User: The target is cytochrome c from Gammaproteobacteria: MKNVMSTLAVSTLLLASSSAFAGDAAAGKTKYAMCGGCHGSNGVSASPTYPSLAGKDAGFIKAELEKFRSGARDNATMKAMSAGLSDADIDNLAAYVATLKP

The starting minibinder is: DEEEEEELFDDFRAQLKSIFDQYRAMQKFFLKEFRKRPGISRREFRRIMLEHQRIFIRSVRSFLRDFFRELRERRRRQ

In silico complex, binder last:
């Protein structure tokens, strides 16, 4: 009896986890609202100080945010911006930013 | 229509809340890291905190400007 219930619970969790592995662009759009102040609401920066993000793929955005968060890429502002982002937040942001065209 | 506009305002509230939540999380993390860093002067700490506040204010202003521009455009086309 206990083993059957544990098997069903594990299977249910794996299915839910699988659907959560893909970045959620809608959730990413919500998180991106703060990023848009510097990088542009459409990913096109109006300032030479801040690079445009439109046209970057999800893998690039994910890797750069992870580097900033860990400190592997040195930038005090972006480290502070990324420090509070969870892994899911980064996946979601990457998915959303990948939809932005220059 | 009224349902589409209501959804737009729901999204607006979630996005604005996200900006504030991210700013609070950023400050909390930075204060924690400041306690670990022996090389940051009080002057340098204050300068970085002010920079983060300026970015937060810019994000809020830009977000509000873009939202109301979108709302105005939707209402004009209707």
């Amino acid at each position: 009896m206990k083993n059957v219930m544990s098997t069903l619970a594990v299977s249910t969790l794996l299915l839910a986890s699988s659907s959560a592995f893909a970045g959620d662009a809608a959730a990413g759009k919500t998180k991106y609202a703060m990023c848009g102040g510097c990088h542009g609401s459409n990913g096109v920066s109006a300032s030479p100080t801040y690079p445009s993000l439109a046209g970057k793929d999800a893998g690039f955005i994910k890797a750069e945010l992870e580097k900033f968060r860990s400190g592997a890429r040195d930038n005090a502002t972006m480290k502070a911006m990324s420090a509070g982002l969870s892994d899911a937040d980064i996946d979601n942001l990457a998915a959303y930013v990948a939809t932005l065209k220059p | 229509d009224e349902e589409e506009e209501e959804e737009l305002f729901d999204d607006f509230r979630a996005q604005l809340k996200s900006i504030f939540d991210q700013y609070r999380a950023m400050q909390k993390f930075f204060l924690k890291e400041f306690r670990k860093r022996p090389g940051i002067s009080r002057r340098e700490f204050r300068r970085i905190m002010l920079e983060h506040q300026r970015i937060f204010i810019r994000s809020v202003r830009s977000f509000l400007r873009d939202f109301f521009r979108e709302l105005r455009e939707r209402r004009r086309r209707q």

Every structure and binding effect discussed here is computed rather than measured.

The first variant combines A14S, E51K and F56D. The binder's Ala14 and Phe56 graze target Thr30 and Met34, respectively, and its Glu51 hydrogen-bonds to target Thr77. Would dropping this variant mean missing a better binder?

Advisor: No, drop it; predicted binding declines sharply, and no reliable pose emerges. Losing the Thr77 bond or putting a charge beside the target's nonpolar Met34 could be costly, but no single swap can be blamed. The starting design remains the incumbent.

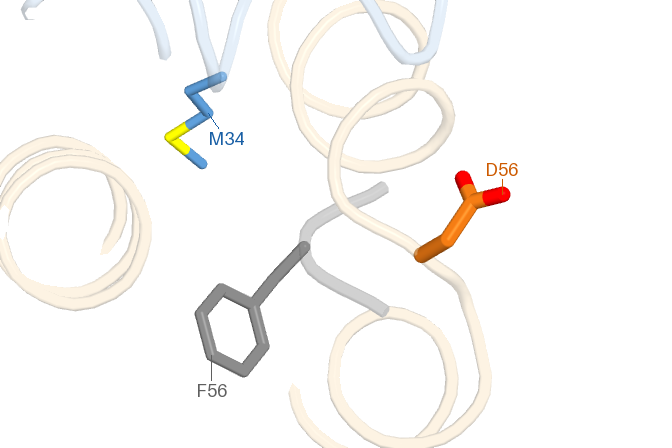
F56D beside target Met34, with the variant laid onto the earlier pose, the old side chain gray, the new one orange and the target blue. In every panel, a dashed line is a polar contact in that particular model; a bond that most other predictions lack is treated as absent in the text.

User: Arg58, on the binder's second helix, rests against target Gly37. Does R58M reduce affinity?

Advisor: No, predicted affinity increases, and this variant becomes the incumbent. Met58 only brushes target Gly37, Cys38 and Tyr50, so contacts alone don't explain the gain. A flexible, uncharged side chain may suit this patch better than arginine.

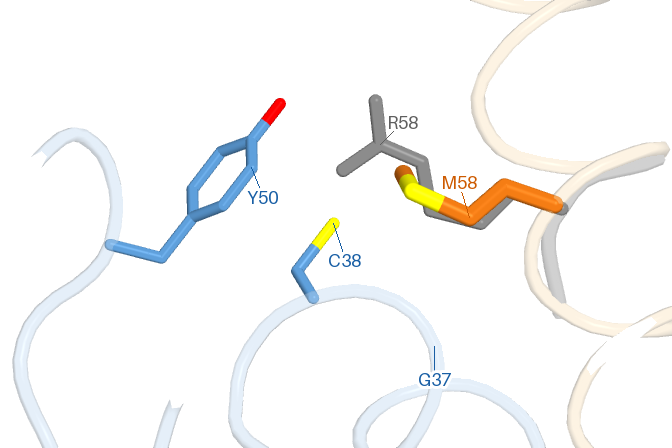
R58M with target Gly37, Cys38 and Tyr50.

User: Gln15, on the binder's first helix, lies against target Ala33. Is the binder improved by Q15Y?

Advisor: It appears not; modelled binding worsens greatly. The variant can't be placed with any certainty, so its contacts are unknown. A bulky, rigid ring may not fit so close to the target's helix.

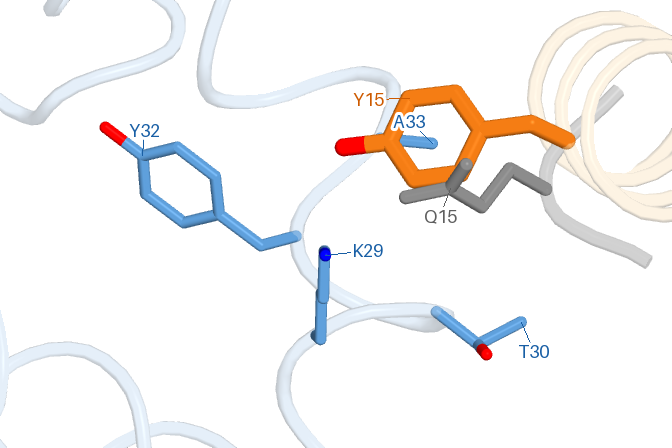
Q15Y with target Lys29, Thr30, Tyr32 and Ala33.

User: The binder's Phe29, farther along the first helix, covers target Lys79, Ala80 and Ala83. What's the effect of F29Y?

Advisor: Neutral, by prediction, so the incumbent stays. Tyr29 still meets target Ala80 and Ala83, though no longer Lys79. The ring common to both residues probably does the work, with the hydroxyl adding little.

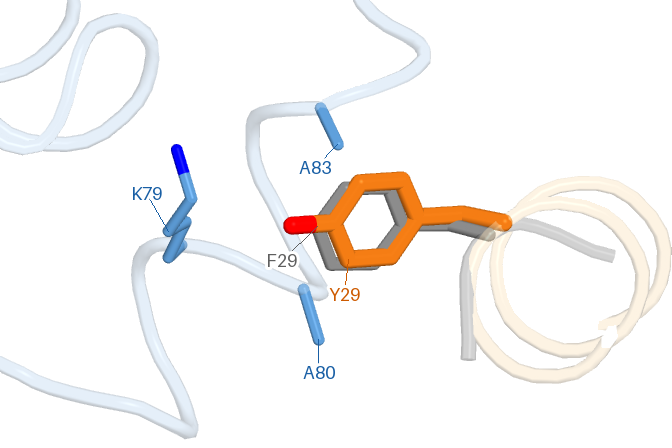
F29Y with target Lys79, Ala80 and Ala83.

User: Back to binder Gln15 and its contact with target Ala33. Would replacing the incumbent with the Q15M variant improve our hit?

Advisor: No, it's predicted to be a lateral change, and Gln15 stays. Met15 spreads across target Lys29, Thr30 and Ala33 without evident benefit. Methionine is flexible, neutral and close to glutamine in size, which may be why it is tolerated where tyrosine is not.

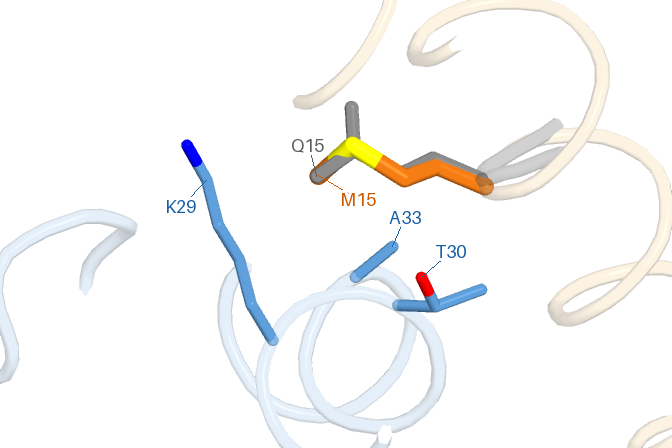
Q15M with target Lys29, Thr30 and Ala33.

User: H52F, I55F and M58L come together on the binder's second helix. His52 skims target Ala80, Ile55 sits against target Thr77, and Met58 brushes target Gly37, Cys38 and Tyr50. If I leave this variant off the panel, do I miss a better binder?

Advisor: No, leave it off; computed binding falls steeply, with no dependable model of the complex. Two new phenyl rings might crowd the interface, but their effects can't be separated from the loss of Met58.

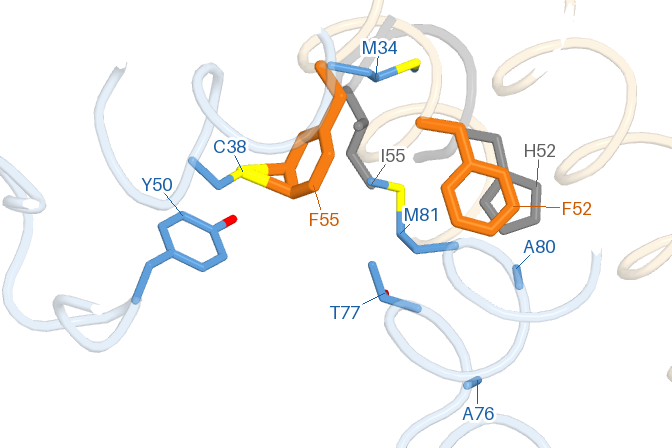
I55F and H52F among target residues including Met34, Cys38, Thr77 and Ala80.

User: Arg24, on the binder's first helix, makes no lasting contact with the target. Does R24G lower affinity?

Advisor: No, predicted affinity seems steady, and the incumbent stands. Gly24 makes no lasting contact either. Glycine tends to destabilize helices, but any such cost doesn't show here.

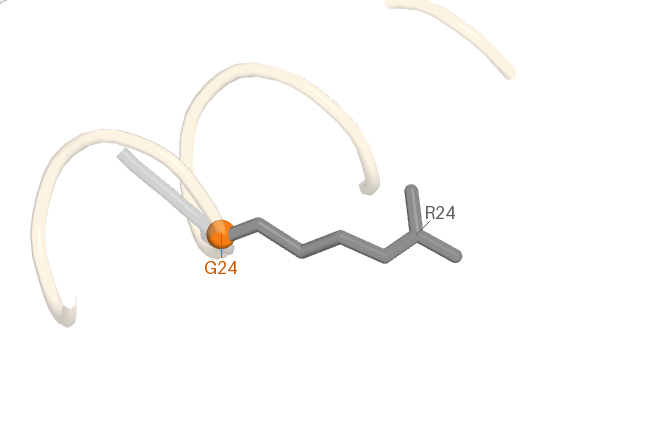
R24G, with no target residue near enough to be drawn.

User: The binder's Tyr23 grazes target Met34, its Phe29 covers target Lys79, Ala80 and Ala83, and its Met58 lightly meets target Gly37, Cys38 and Tyr50. Is it improved by Y23F, F29L and M58K together?

Advisor: It appears not; predicted binding is far worse, and no trustworthy pose is found. Removing the ring at position 29 or restoring a positive charge at 58 could be responsible, though the lost hydroxyl at 23 can't be ruled out.

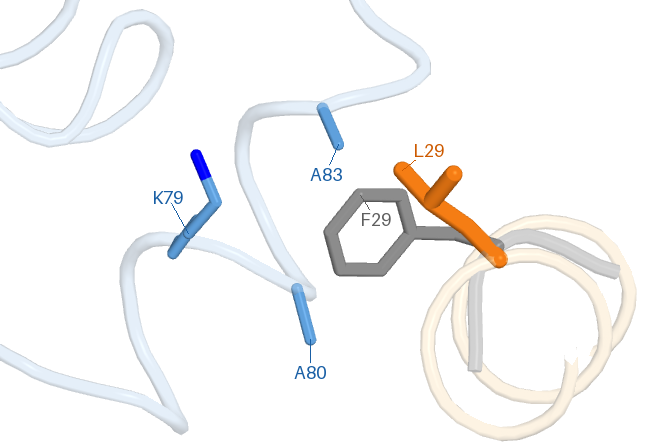
F29L with target Lys79, Ala80 and Ala83.

User: Binder Ser18 nestles against target Thr30 and hydrogen-bonds to its backbone, while binder Glu51 and Asp66 hydrogen-bond to target Thr77 and Ser41, respectively. What's the combined effect of S18V, E51S and D66S?

Advisor: Negative, and strongly so in the predictions, which leave the binder's placement unresolved. Valine has no hydroxyl, and serine may be too short to stand in for either acid. Lost hydrogen bonds are a plausible cause, but which matters most is unknown.

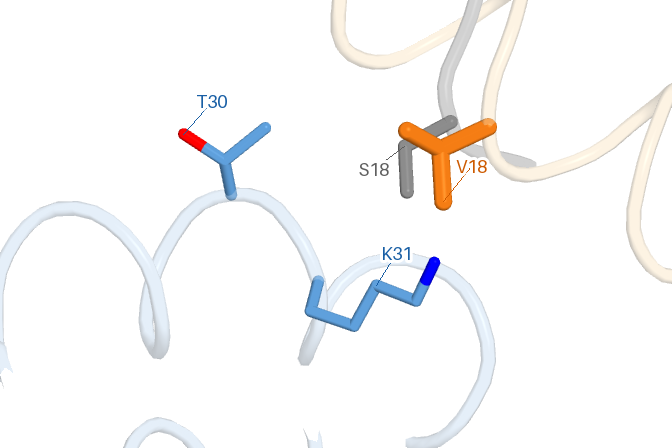
S18V with target Thr30 and Lys31.

User: Gln22, on the binder's first helix, hydrogen-bonds to the backbone of target Lys31 and leans on target Met34. Would trading the incumbent for the Q22M variant improve our hit?

Advisor: Yes, a large predicted improvement, so the incumbent now carries Q22M and R58M. Met22 gives up the hydrogen bond and fits against target Lys31, Met34 and Met81. Those two methionines and the lysine's hydrocarbon stem probably form a greasy patch that suits a nonpolar side chain better than an amide, which is costly to strip of water.

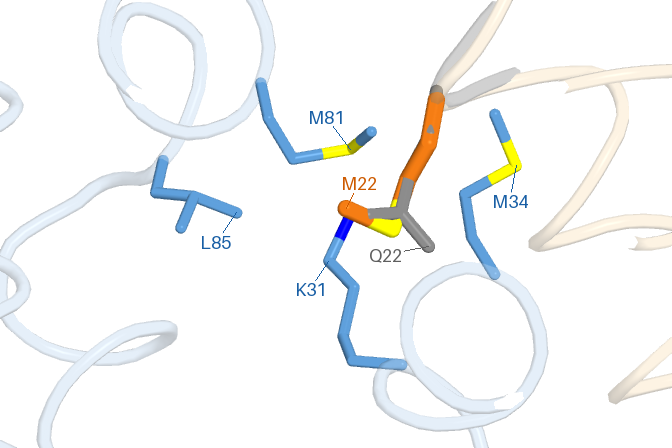
Q22M with target Lys31, Met34, Met81 and Leu85.

User: In this incumbent, Phe29 still lies over target Lys79, Ala80 and Ala83. Would passing over F29Y here mean missing a better binder?

Advisor: No, it is expected to bind about the same, and it isn't adopted. Tyr29 keeps the same partners, again suggesting that either ring serves.

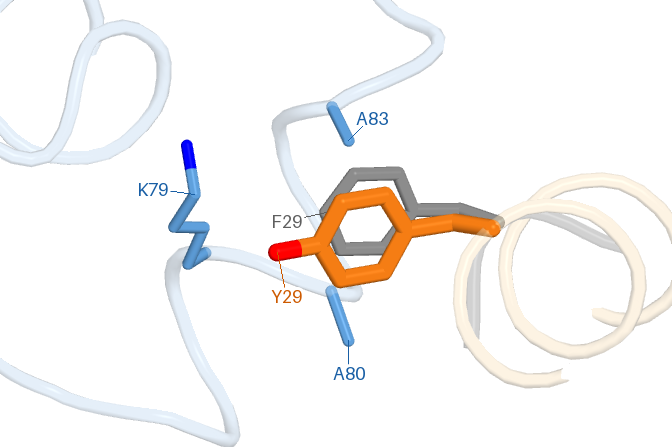
F29Y beside target Lys79, Ala80 and Ala83.

User: Met26, on the binder's first helix, presses against target Ala80 and Met81. Does M26Y reduce affinity?

Advisor: Yes, predicted affinity drops a great deal, and there is no credible pose to read contacts from. Methionine can bend to follow a snug surface, whereas tyrosine's broad ring and polar tip may have no room there.

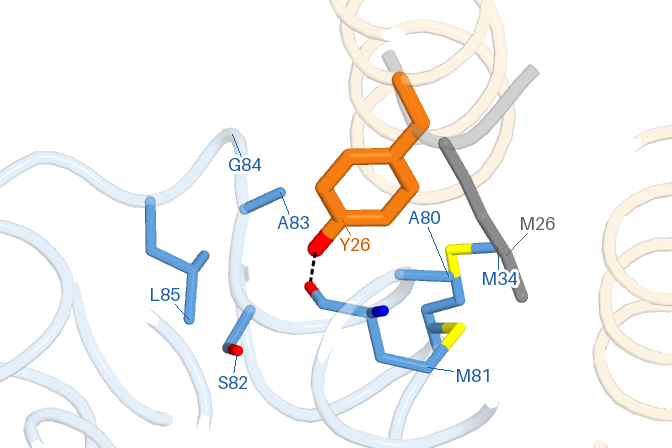
M26Y among target residues including Met34, Ala80, Met81 and Leu85.

User: Binder Gln15 now touches target Thr30 as well as Ala33. Does Q15K improve the design?

Advisor: It appears not; computed binding is much worse, with no well-defined complex. Lysine is flexible, like the tolerated glutamine and methionine, so its charge is the likelier problem, perhaps through repulsion from target Lys29.

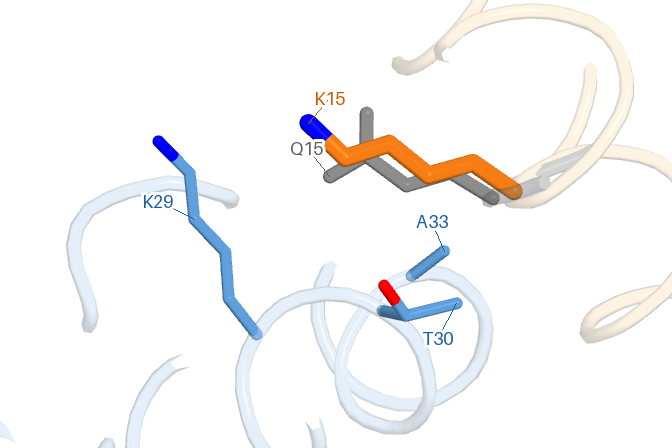
Q15K with target Lys29, Thr30 and Ala33.

User: Phe56, on the binder's second helix, only just reaches target Met34. What does F56W do to binding?

Advisor: The predicted effect is negative, so Phe56 stays. Trp56 makes fuller contact with target Met34, which doesn't account for the decline. The larger ring might disturb neighboring binder side chains gathered around that methionine.

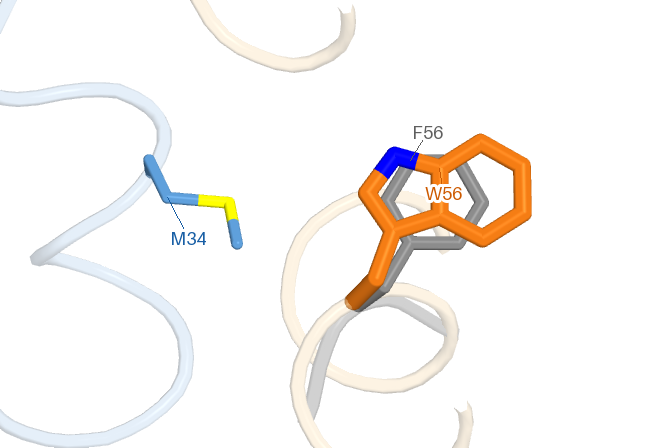
F56W with target Met34.

User: Take D11E, F29Y and S59A together. On the binder's first helix, Asp11 has no steady partner and Phe29 covers target Lys79, Ala80 and Ala83. On its second, Ser59 touches target Met34 and hydrogen-bonds to its backbone. Would this variant be a better hit than the incumbent?

Advisor: Yes, a modelled improvement, and all three swaps carry forward. Glu11 forms a salt bridge with target Lys29, Tyr29 keeps the ring's contacts, and Ala59 stays against target Met34 without the hydrogen bond. Since F29Y alone is neutral, glutamate's longer reach or alanine's nonpolar, helix-favoring character probably helps, but neither swap is tested separately.

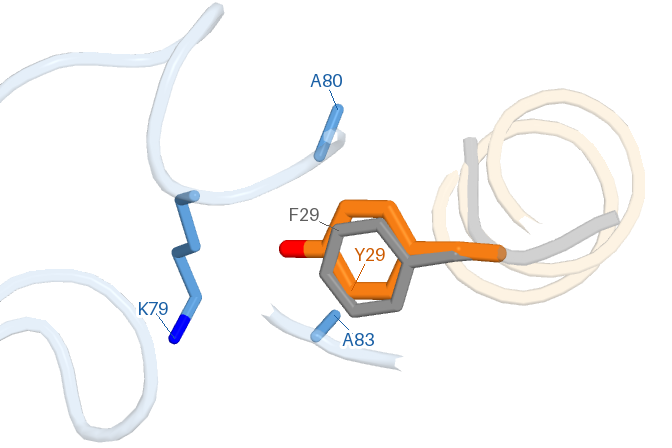
F29Y alongside target Lys79, Ala80 and Ala83.

User: Ile48, on the binder's second helix, has no consistent target contact. Would I miss a better binder by dropping I48R?

Advisor: No, predicted binding is about the same, and Ile48 stays. Arg48 makes only glancing contact with target Ala76, probably too peripheral to matter.

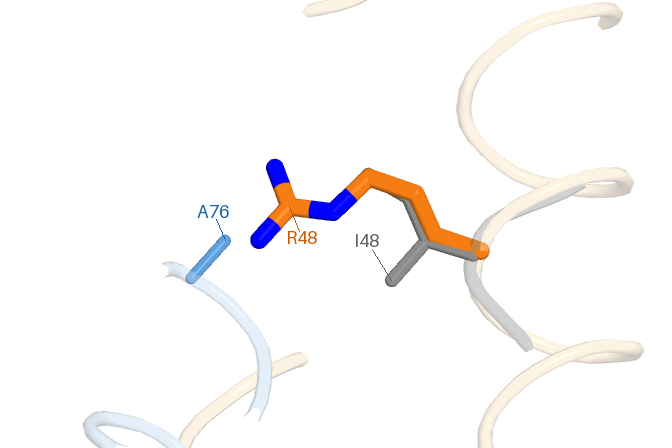
I48R with target Ala76.

User: Which design is best overall, and what does this target want from a binder?

Advisor: The best carries D11E, Q22M, F29Y, R58M and S59A. Its interface is confidently modelled, and it is predicted to bind far better than the start. Its sequence is: DEEEEEELFDEFRAQLKSIFDMYRAMQKYFLKEFRKRPGISRREFRRIMLEHQRIFIMAVRSFLRDFFRELRERRRRQ

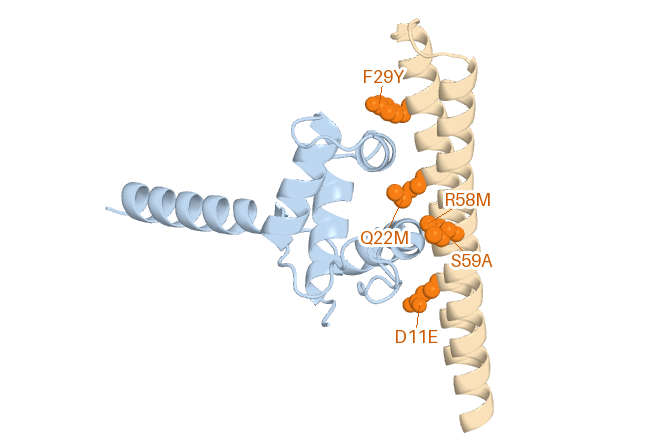
The final complex, with the target pale blue, the binder pale orange and the side chains that differ from the start as orange spheres.

The predictions favor a nonpolar core around target Met34 and Met81. The clearest gain comes from methionine at binder position 22, which works alongside the binder's Ile19, Met26 and Ala59. Methionine also beats arginine at binder position 58, by target Gly37, and either phenylalanine or tyrosine at 29 serves to cover target Lys79, Ala80 and Ala83. Binder position 15 favors a flexible, neutral side chain such as glutamine or methionine.

Around that core, the favored design has polar links from binder to target: Glu11 to Lys29, Ser18 to the Thr30 backbone, Glu51 to Thr77, Arg54 to Tyr50 and Asp66 to Ser41. They look worth keeping, although none is tested alone.

On the binder, the predictions argue against tyrosine at 15 or 26, lysine at 15 and tryptophan at 56. Less certainly, because the swaps come in groups, they also disfavor stripping the polar links, charging position 56, or putting phenylalanine at 52 and 55.